Mutating a nanobody against a Mycobacteroides franklinii DUF3558 domain-containing protein

Target sequence: MENNTCGCLAQARYGVTVAASNYTLDMDKKTYPDSSEFTINGRPARSFYLFQGNADTCAIDIAAPFGTYGVKVDSASGKFGDFPDCLTAARAHLDAFLPYFPA

Starting nanobody (VHH): QVQLQESGGGLVQAGGSLRLSCAASGSISRINDAGWYRQAPGKEREFVAAILSAGGTSYADSVKGRFTISRDNAKNTVYLQMNSLKPEDTAVYYCAVEFVSTPFVLYWGQGTQVTVSS

The site is a face of the target's strands and the loops beside it. The binder's CDR3 lies across the strands, framework Y37 and F47 meet the loop carrying target F51, and CDR2 sits near target D74. Binder D33, in CDR1, and E98, in CDR3, form salt bridges with target K72.

All structures and outcomes here are computed, with effects on binding judged from modelled complexes rather than measured. Numbering is sequential along each chain, not by an antibody scheme, and every mutation is in the binder.

1. G35 in CDR1 grazes target F51, while F104 in CDR3 rests against target F48, A59, D61 and G70 to K72, its backbone hydrogen bonding to target Y32. How does G35Q with F104D compare with the start?

Prediction: It ranks far lower, with no reliable placement on the target, so the starting design stays. A charged aspartate probably suits the largely nonpolar pocket poorly, though Q35 may also crowd target F51.

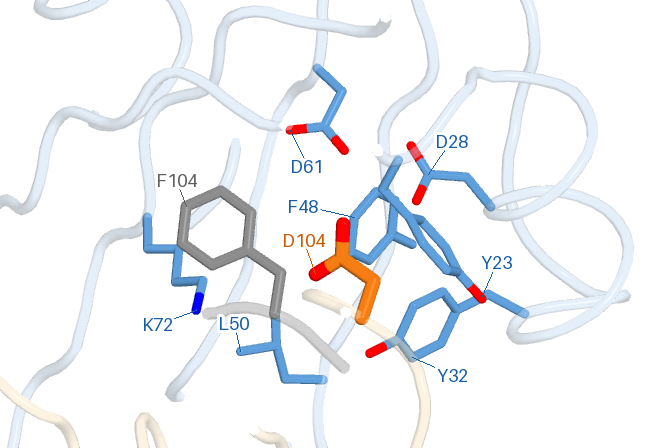
F104D near target Y32, F48, D61 and K72, with the old side chain gray, the new one orange and target residues blue. The close-ups each come from a single predicted structure, whose polar contacts are dashed; the text follows the consensus of the predictions, so the two can differ.

2. Binder D33 touches target F51 as well as pairing with target K72, and L52 in CDR2 lies against target T57 and D74. What follows from D33M and L52N?

Prediction: The design ranks higher, and both mutations are carried forward. M33 spans target F51, T57, K72 and D74, and N52 hydrogen bonds to target D74. The backbone of binder L106 also gains a hydrogen bond to target Y32. Broader packing and the new bonds may outweigh the lost salt bridge, but neither mutation can be credited alone.

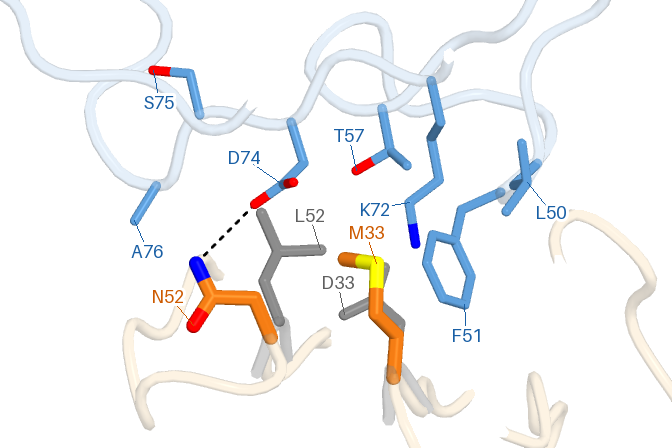
D33M and L52N with target F51, T57, K72 and D74.

3. S58 in CDR2 skims target N54 and D56, and binder F104 sits among target T17, A19, F48, A59 and G70 to K72. How do S58T and F104L fare?

Prediction: They rank far lower than the best design so far and are dropped. The modelled complex is too uncertain to give contacts. Leucine is hydrophobic but may not fill the pocket as a flat ring does; the share due to T58 is unknown.

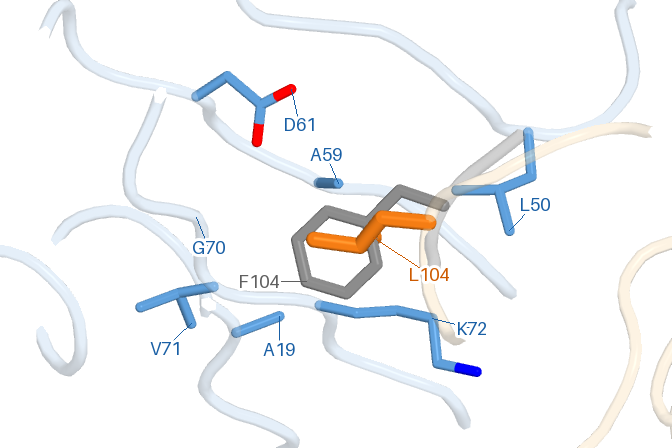
F104L among target A19, A59, G70 and V71.

4. G56 in CDR2 only brushes target A76, and P103 in CDR3 leans on target A19. What happens with G56E and P103W?

Prediction: This variant ranks far lower and is set aside, with no dependable binding geometry. Replacing proline with bulky tryptophan could disturb the loop next to binder F104, and replacing glycine could strain the CDR2 turn.

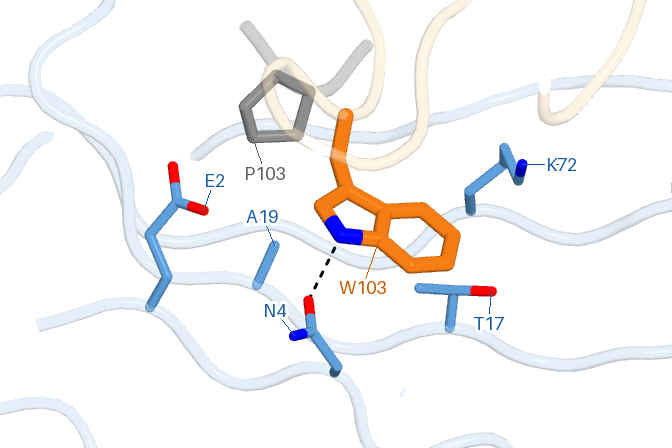
P103W near target T17, A19 and K72.

5. Binder S58 lies at the edge of target N54 and D56, and binder F104 occupies the pocket by target F48 and A59. Where do S58E and F104V place the design?

Prediction: It ranks far lower, and neither mutation is kept. No trustworthy complex emerges. Valine is probably too short for the pocket, and glutamate may be repelled by target D56.

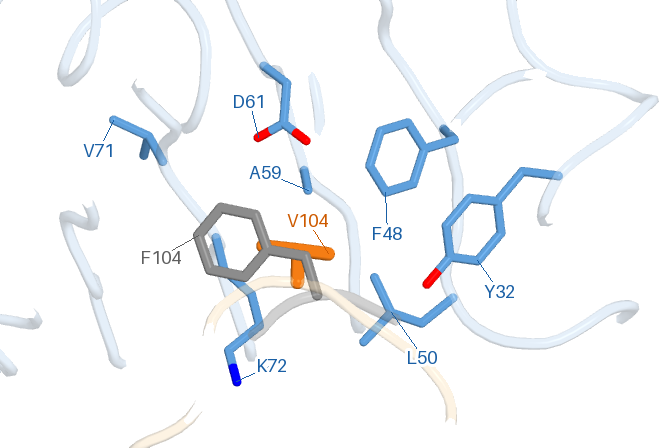
F104V with target Y32, F48, A59 and V71.

6. Binder M33 contacts target F51, T57, K72 and D74, and V105 in CDR3 rests on target Y23. What is the effect of M33F with V105E?

Prediction: The pair ranks far lower and is discarded, leaving the binder's position unresolved. A rigid ring may not fit where flexible methionine does, or glutamate may be a poor partner for the target's tyrosine.

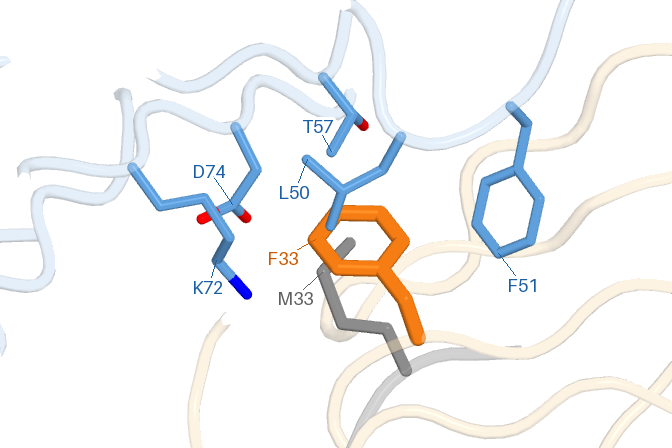
M33F beside target F51, T57, K72 and D74.

7. With binder S58 still just reaching target N54 and D56, and binder F104 seated against the target's strands, what do S58N and F104D do?

Prediction: The result ranks far lower, lacks a credible docked arrangement and is not kept. Every replacement of F104 has fared this way beside a different second mutation, which points to a need for the ring without isolating it.

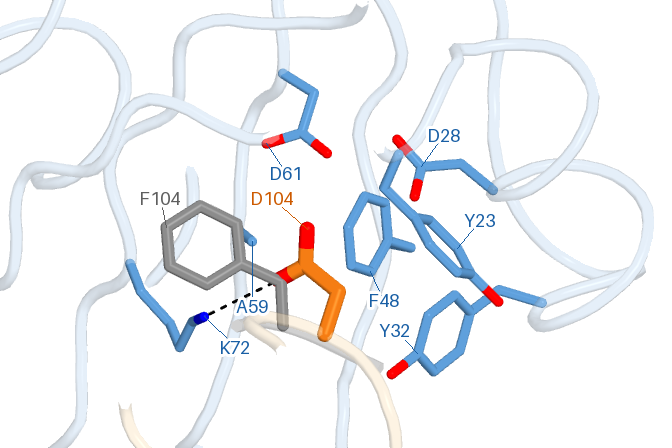
F104D with target Y32, F48, A59 and D61.

8. Binder M33 lies between target F51 and K72, and binder V105 touches target Y23. How does the design respond to M33R and V105F?

Prediction: It ranks far lower, so the best design so far stands. No contacts can be assigned with confidence. Arginine would bring positive charge close to target K72, and phenylalanine may be too large beside target Y23.

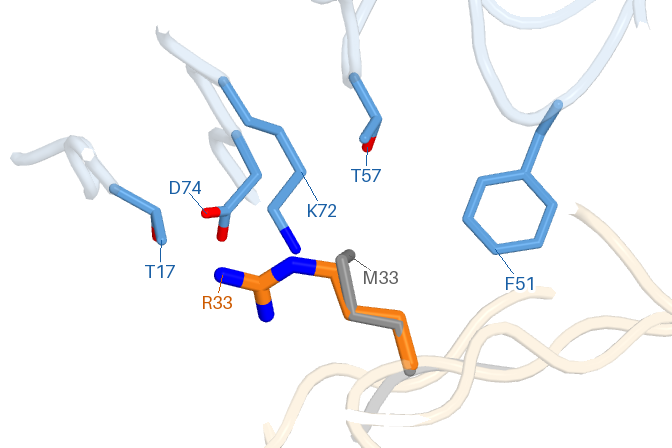
M33R laid onto the earlier design's pose, near target F51, K72 and D74.

9. In CDR2, N52 hydrogen bonds to target D74, and G55 makes no lasting contact. What comes of N52Y and G55S?

Prediction: This pair ranks higher and joins the best design so far. Y52 lies against target T57, D74 and A76. S55 touches target S75 and hydrogen bonds to target D74 and the backbone of target A76. The mutations seem complementary, with the ring covering surface while serine takes over the polar role.

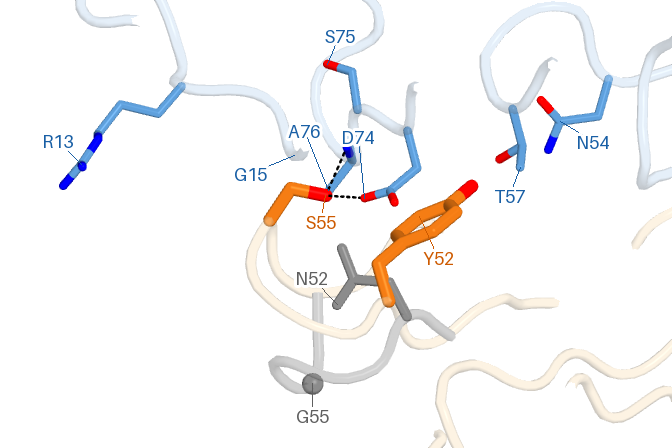
N52Y and G55S with target T57, D74, S75 and A76.

10. Binder G35 has only a glancing contact with target F51, as does S53 in CDR2 with target D74. How do G35V and S53K compare?

Prediction: They rank lower and are left behind. V35 meets target F51, but K53 finds no stable partner, and binder L106 loses its backbone hydrogen bond to target Y32. Added bulk beside target F51 may shift the binder enough to disturb CDR3.

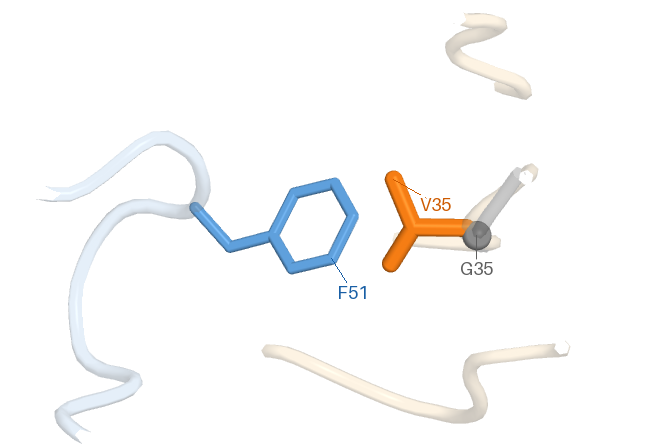
G35V next to target F51.

11. N32 in CDR1 is just within reach of target K72, with which binder E98 forms a salt bridge. What results from N32V and E98R?

Prediction: The variant ranks far lower and is rejected, with no well-defined complex. The likeliest cause is the charge reversal facing the target's lysine, although valine also removes a polar group nearby.

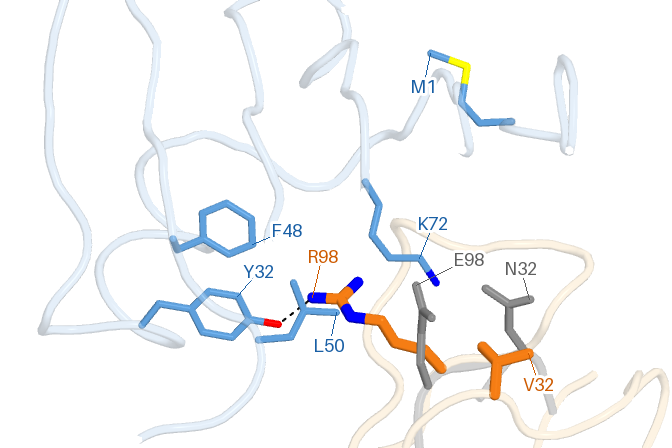
E98R and N32V with target Y32, L50 and K72.

12. Binder Y52 covers target T57, D74 and A76, and binder G56 grazes target A76. Where does the design land with Y52Q and G56L?

Prediction: It ranks far lower, and both mutations are dropped. L56 reaches target A76, but binder Q52 retains only target D74, and binder S55 loses its hydrogen bond to that aspartate. Losing the ring or the glycine's flexibility may unsettle CDR2.

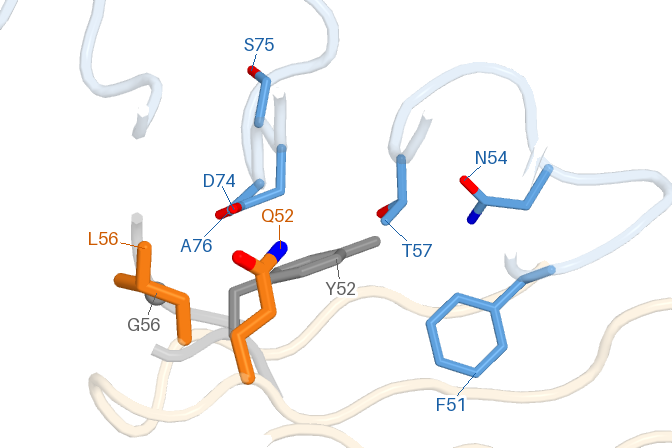
Y52Q and G56L near target T57, D74 and A76.

13. Binder Y52 rests on target T57, D74 and A76, while the binder's own T57, in CDR2, skims target A76. What about Y52V with T57S?

Prediction: This ranks lower, leaving the best design so far unchanged. V52 keeps target D74 and A76 but misses target T57, and binder S57 remains marginal. The bond from binder S55 to target D74 disappears again, suggesting that tyrosine helps position the serine.

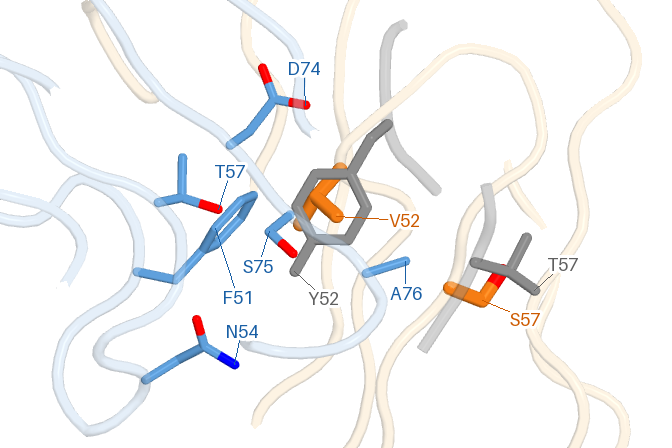
Binder Y52V and T57S near target T57, D74 and A76.

14. Binder S55 touches target S75 and hydrogen bonds to target D74 and A76, and binder V105 sits on target Y23. How do S55N and V105N fare?

Prediction: Together they rank far lower and are not retained. N105 still touches target Y23, whereas N55 has no persistent contact. Asparagine probably cannot reproduce serine's close hydrogen bonds, though added polarity at binder position 105 may also cost something.

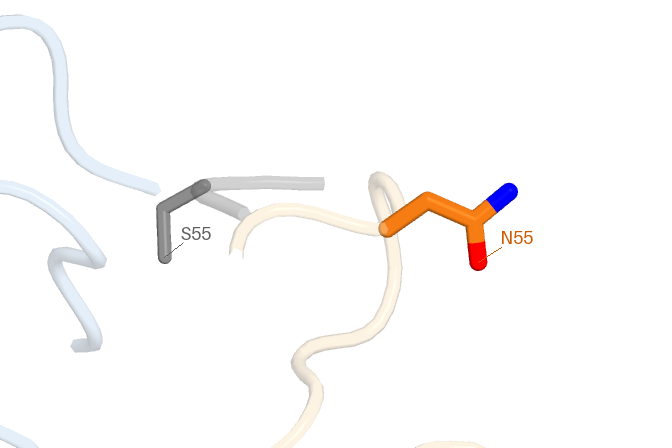
S55N, with the old binder laid onto the new pose.

15. Binder N32 only brushes target K72, and A54 in CDR2 has no regular partner. What do N32D and A54V bring?

Prediction: The design ranks higher and becomes the best design so far. D32 forms a salt bridge with target K72. V54 settles against target G7, C8, L9 and G15, with its backbone bonding to target D74. Binder S53 also gains a hydrogen bond to target K72. Charge pairing and new nonpolar packing plausibly both contribute.

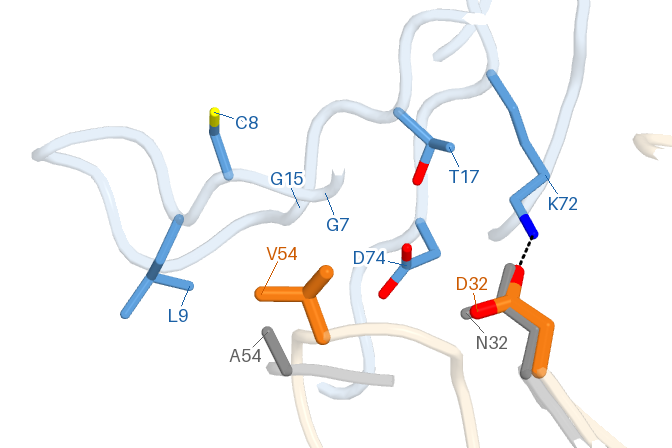
A54V and N32D with target G7, C8, L9, G15 and K72.

16. In CDR3, E98 lies along target K72 and pairs with its charge, while L106 touches target L50 and F51 and bonds through its backbone to target Y32. What is the outcome of E98D and L106M?

Prediction: The variant ranks far lower and is set aside. D98 keeps the salt bridge but not the packing, and M106 keeps leucine's contacts. Binder A50, Y52 and S53 lose links to target F51, T57 and K72, respectively. The shorter acid may pull the interface out of register, but the contacts do not fully explain so large a drop.

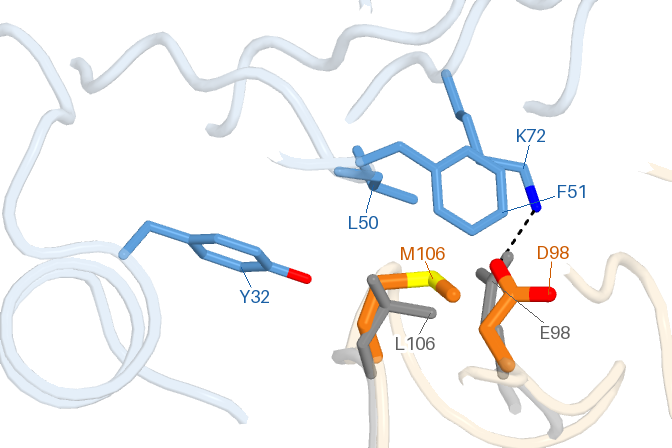
L106M and E98D with target Y32, L50, F51 and K72.

17. S27 in CDR1 has no consistent contact, and binder P103 rests on target T5, A19 and S21. How does S27I with P103H turn out?

Prediction: It ranks lower and is not carried forward. I27 finds no partner, while H103 hydrogen bonds to target S21, D61 and T68. Binder Y52, however, loses contact with target N54, T57 and S75. The new bonds may come at the expense of CDR2's fit.

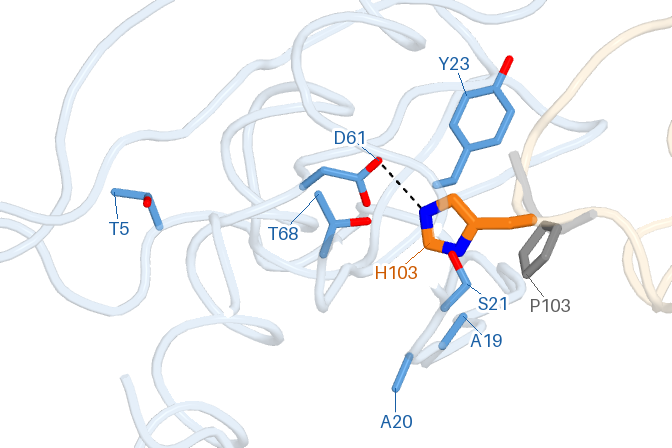
P103H among target A19, S21, Y23, D61 and T68.

18. Binder M33 reaches target L50, F51, T57 and K72, and binder P103 lies on target T5, A19 and S21. What happens with M33S and P103S?

Prediction: The pair ranks lower, and neither is kept. S33 holds only target F51, and S103 merely skims target N3, T5 and A19. Small polar side chains probably leave both patches underfilled.

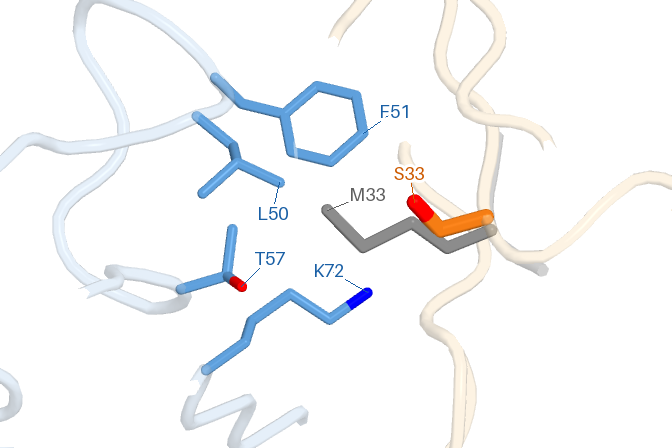
M33S with target L50, F51, T57 and K72.

The best design overall comes from trial 15 and carries N32D, D33M, L52Y, A54V and G55S. It ranks far higher than the start, and its interface is predicted with confidence.

Final sequence: QVQLQESGGGLVQAGGSLRLSCAASGSISRIDMAGWYRQAPGKEREFVAAIYSVSGTSYADSVKGRFTISRDNAKNTVYLQMNSLKPEDTAVYYCAVEFVSTPFVLYWGQGTQVTVSS

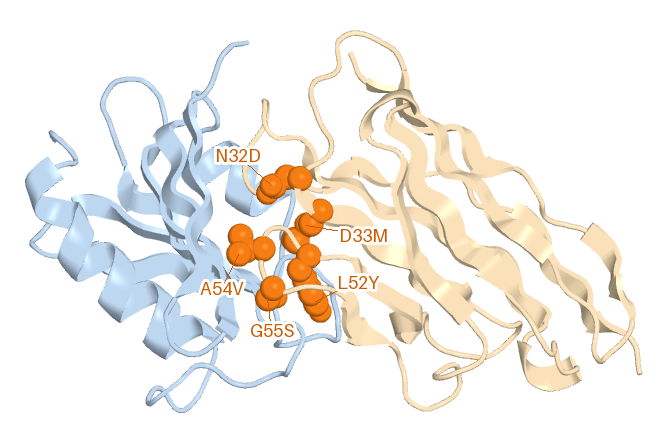
The whole final complex, with the target pale blue, the binder pale orange and side chains that differ from the start as orange spheres.

Because mutations come in pairs, the preferences at single positions are inferences. In CDR3, the predictions favor an aromatic F104 in the pocket by target F48, A59 and V71, flanked by compact, nonpolar P103 and V105. Around target F51 they favor flexible, hydrophobic M33, alongside the binder's original Y37, A50 and L106. Target K72 is best met by acidic D32 and full-length E98. In CDR2, they favor an aromatic Y52 over target T57, a small hydrophobic V54 by target L9, and a short hydrogen-bonding S55 at target D74.

The predictions argue against smaller or charged replacements for binder F104, positive charge near target K72, a ring or a serine at binder position 33, and added bulk at binder G35 or G56. They tend to reward new contacts when the fit of CDR2 and CDR3 is preserved.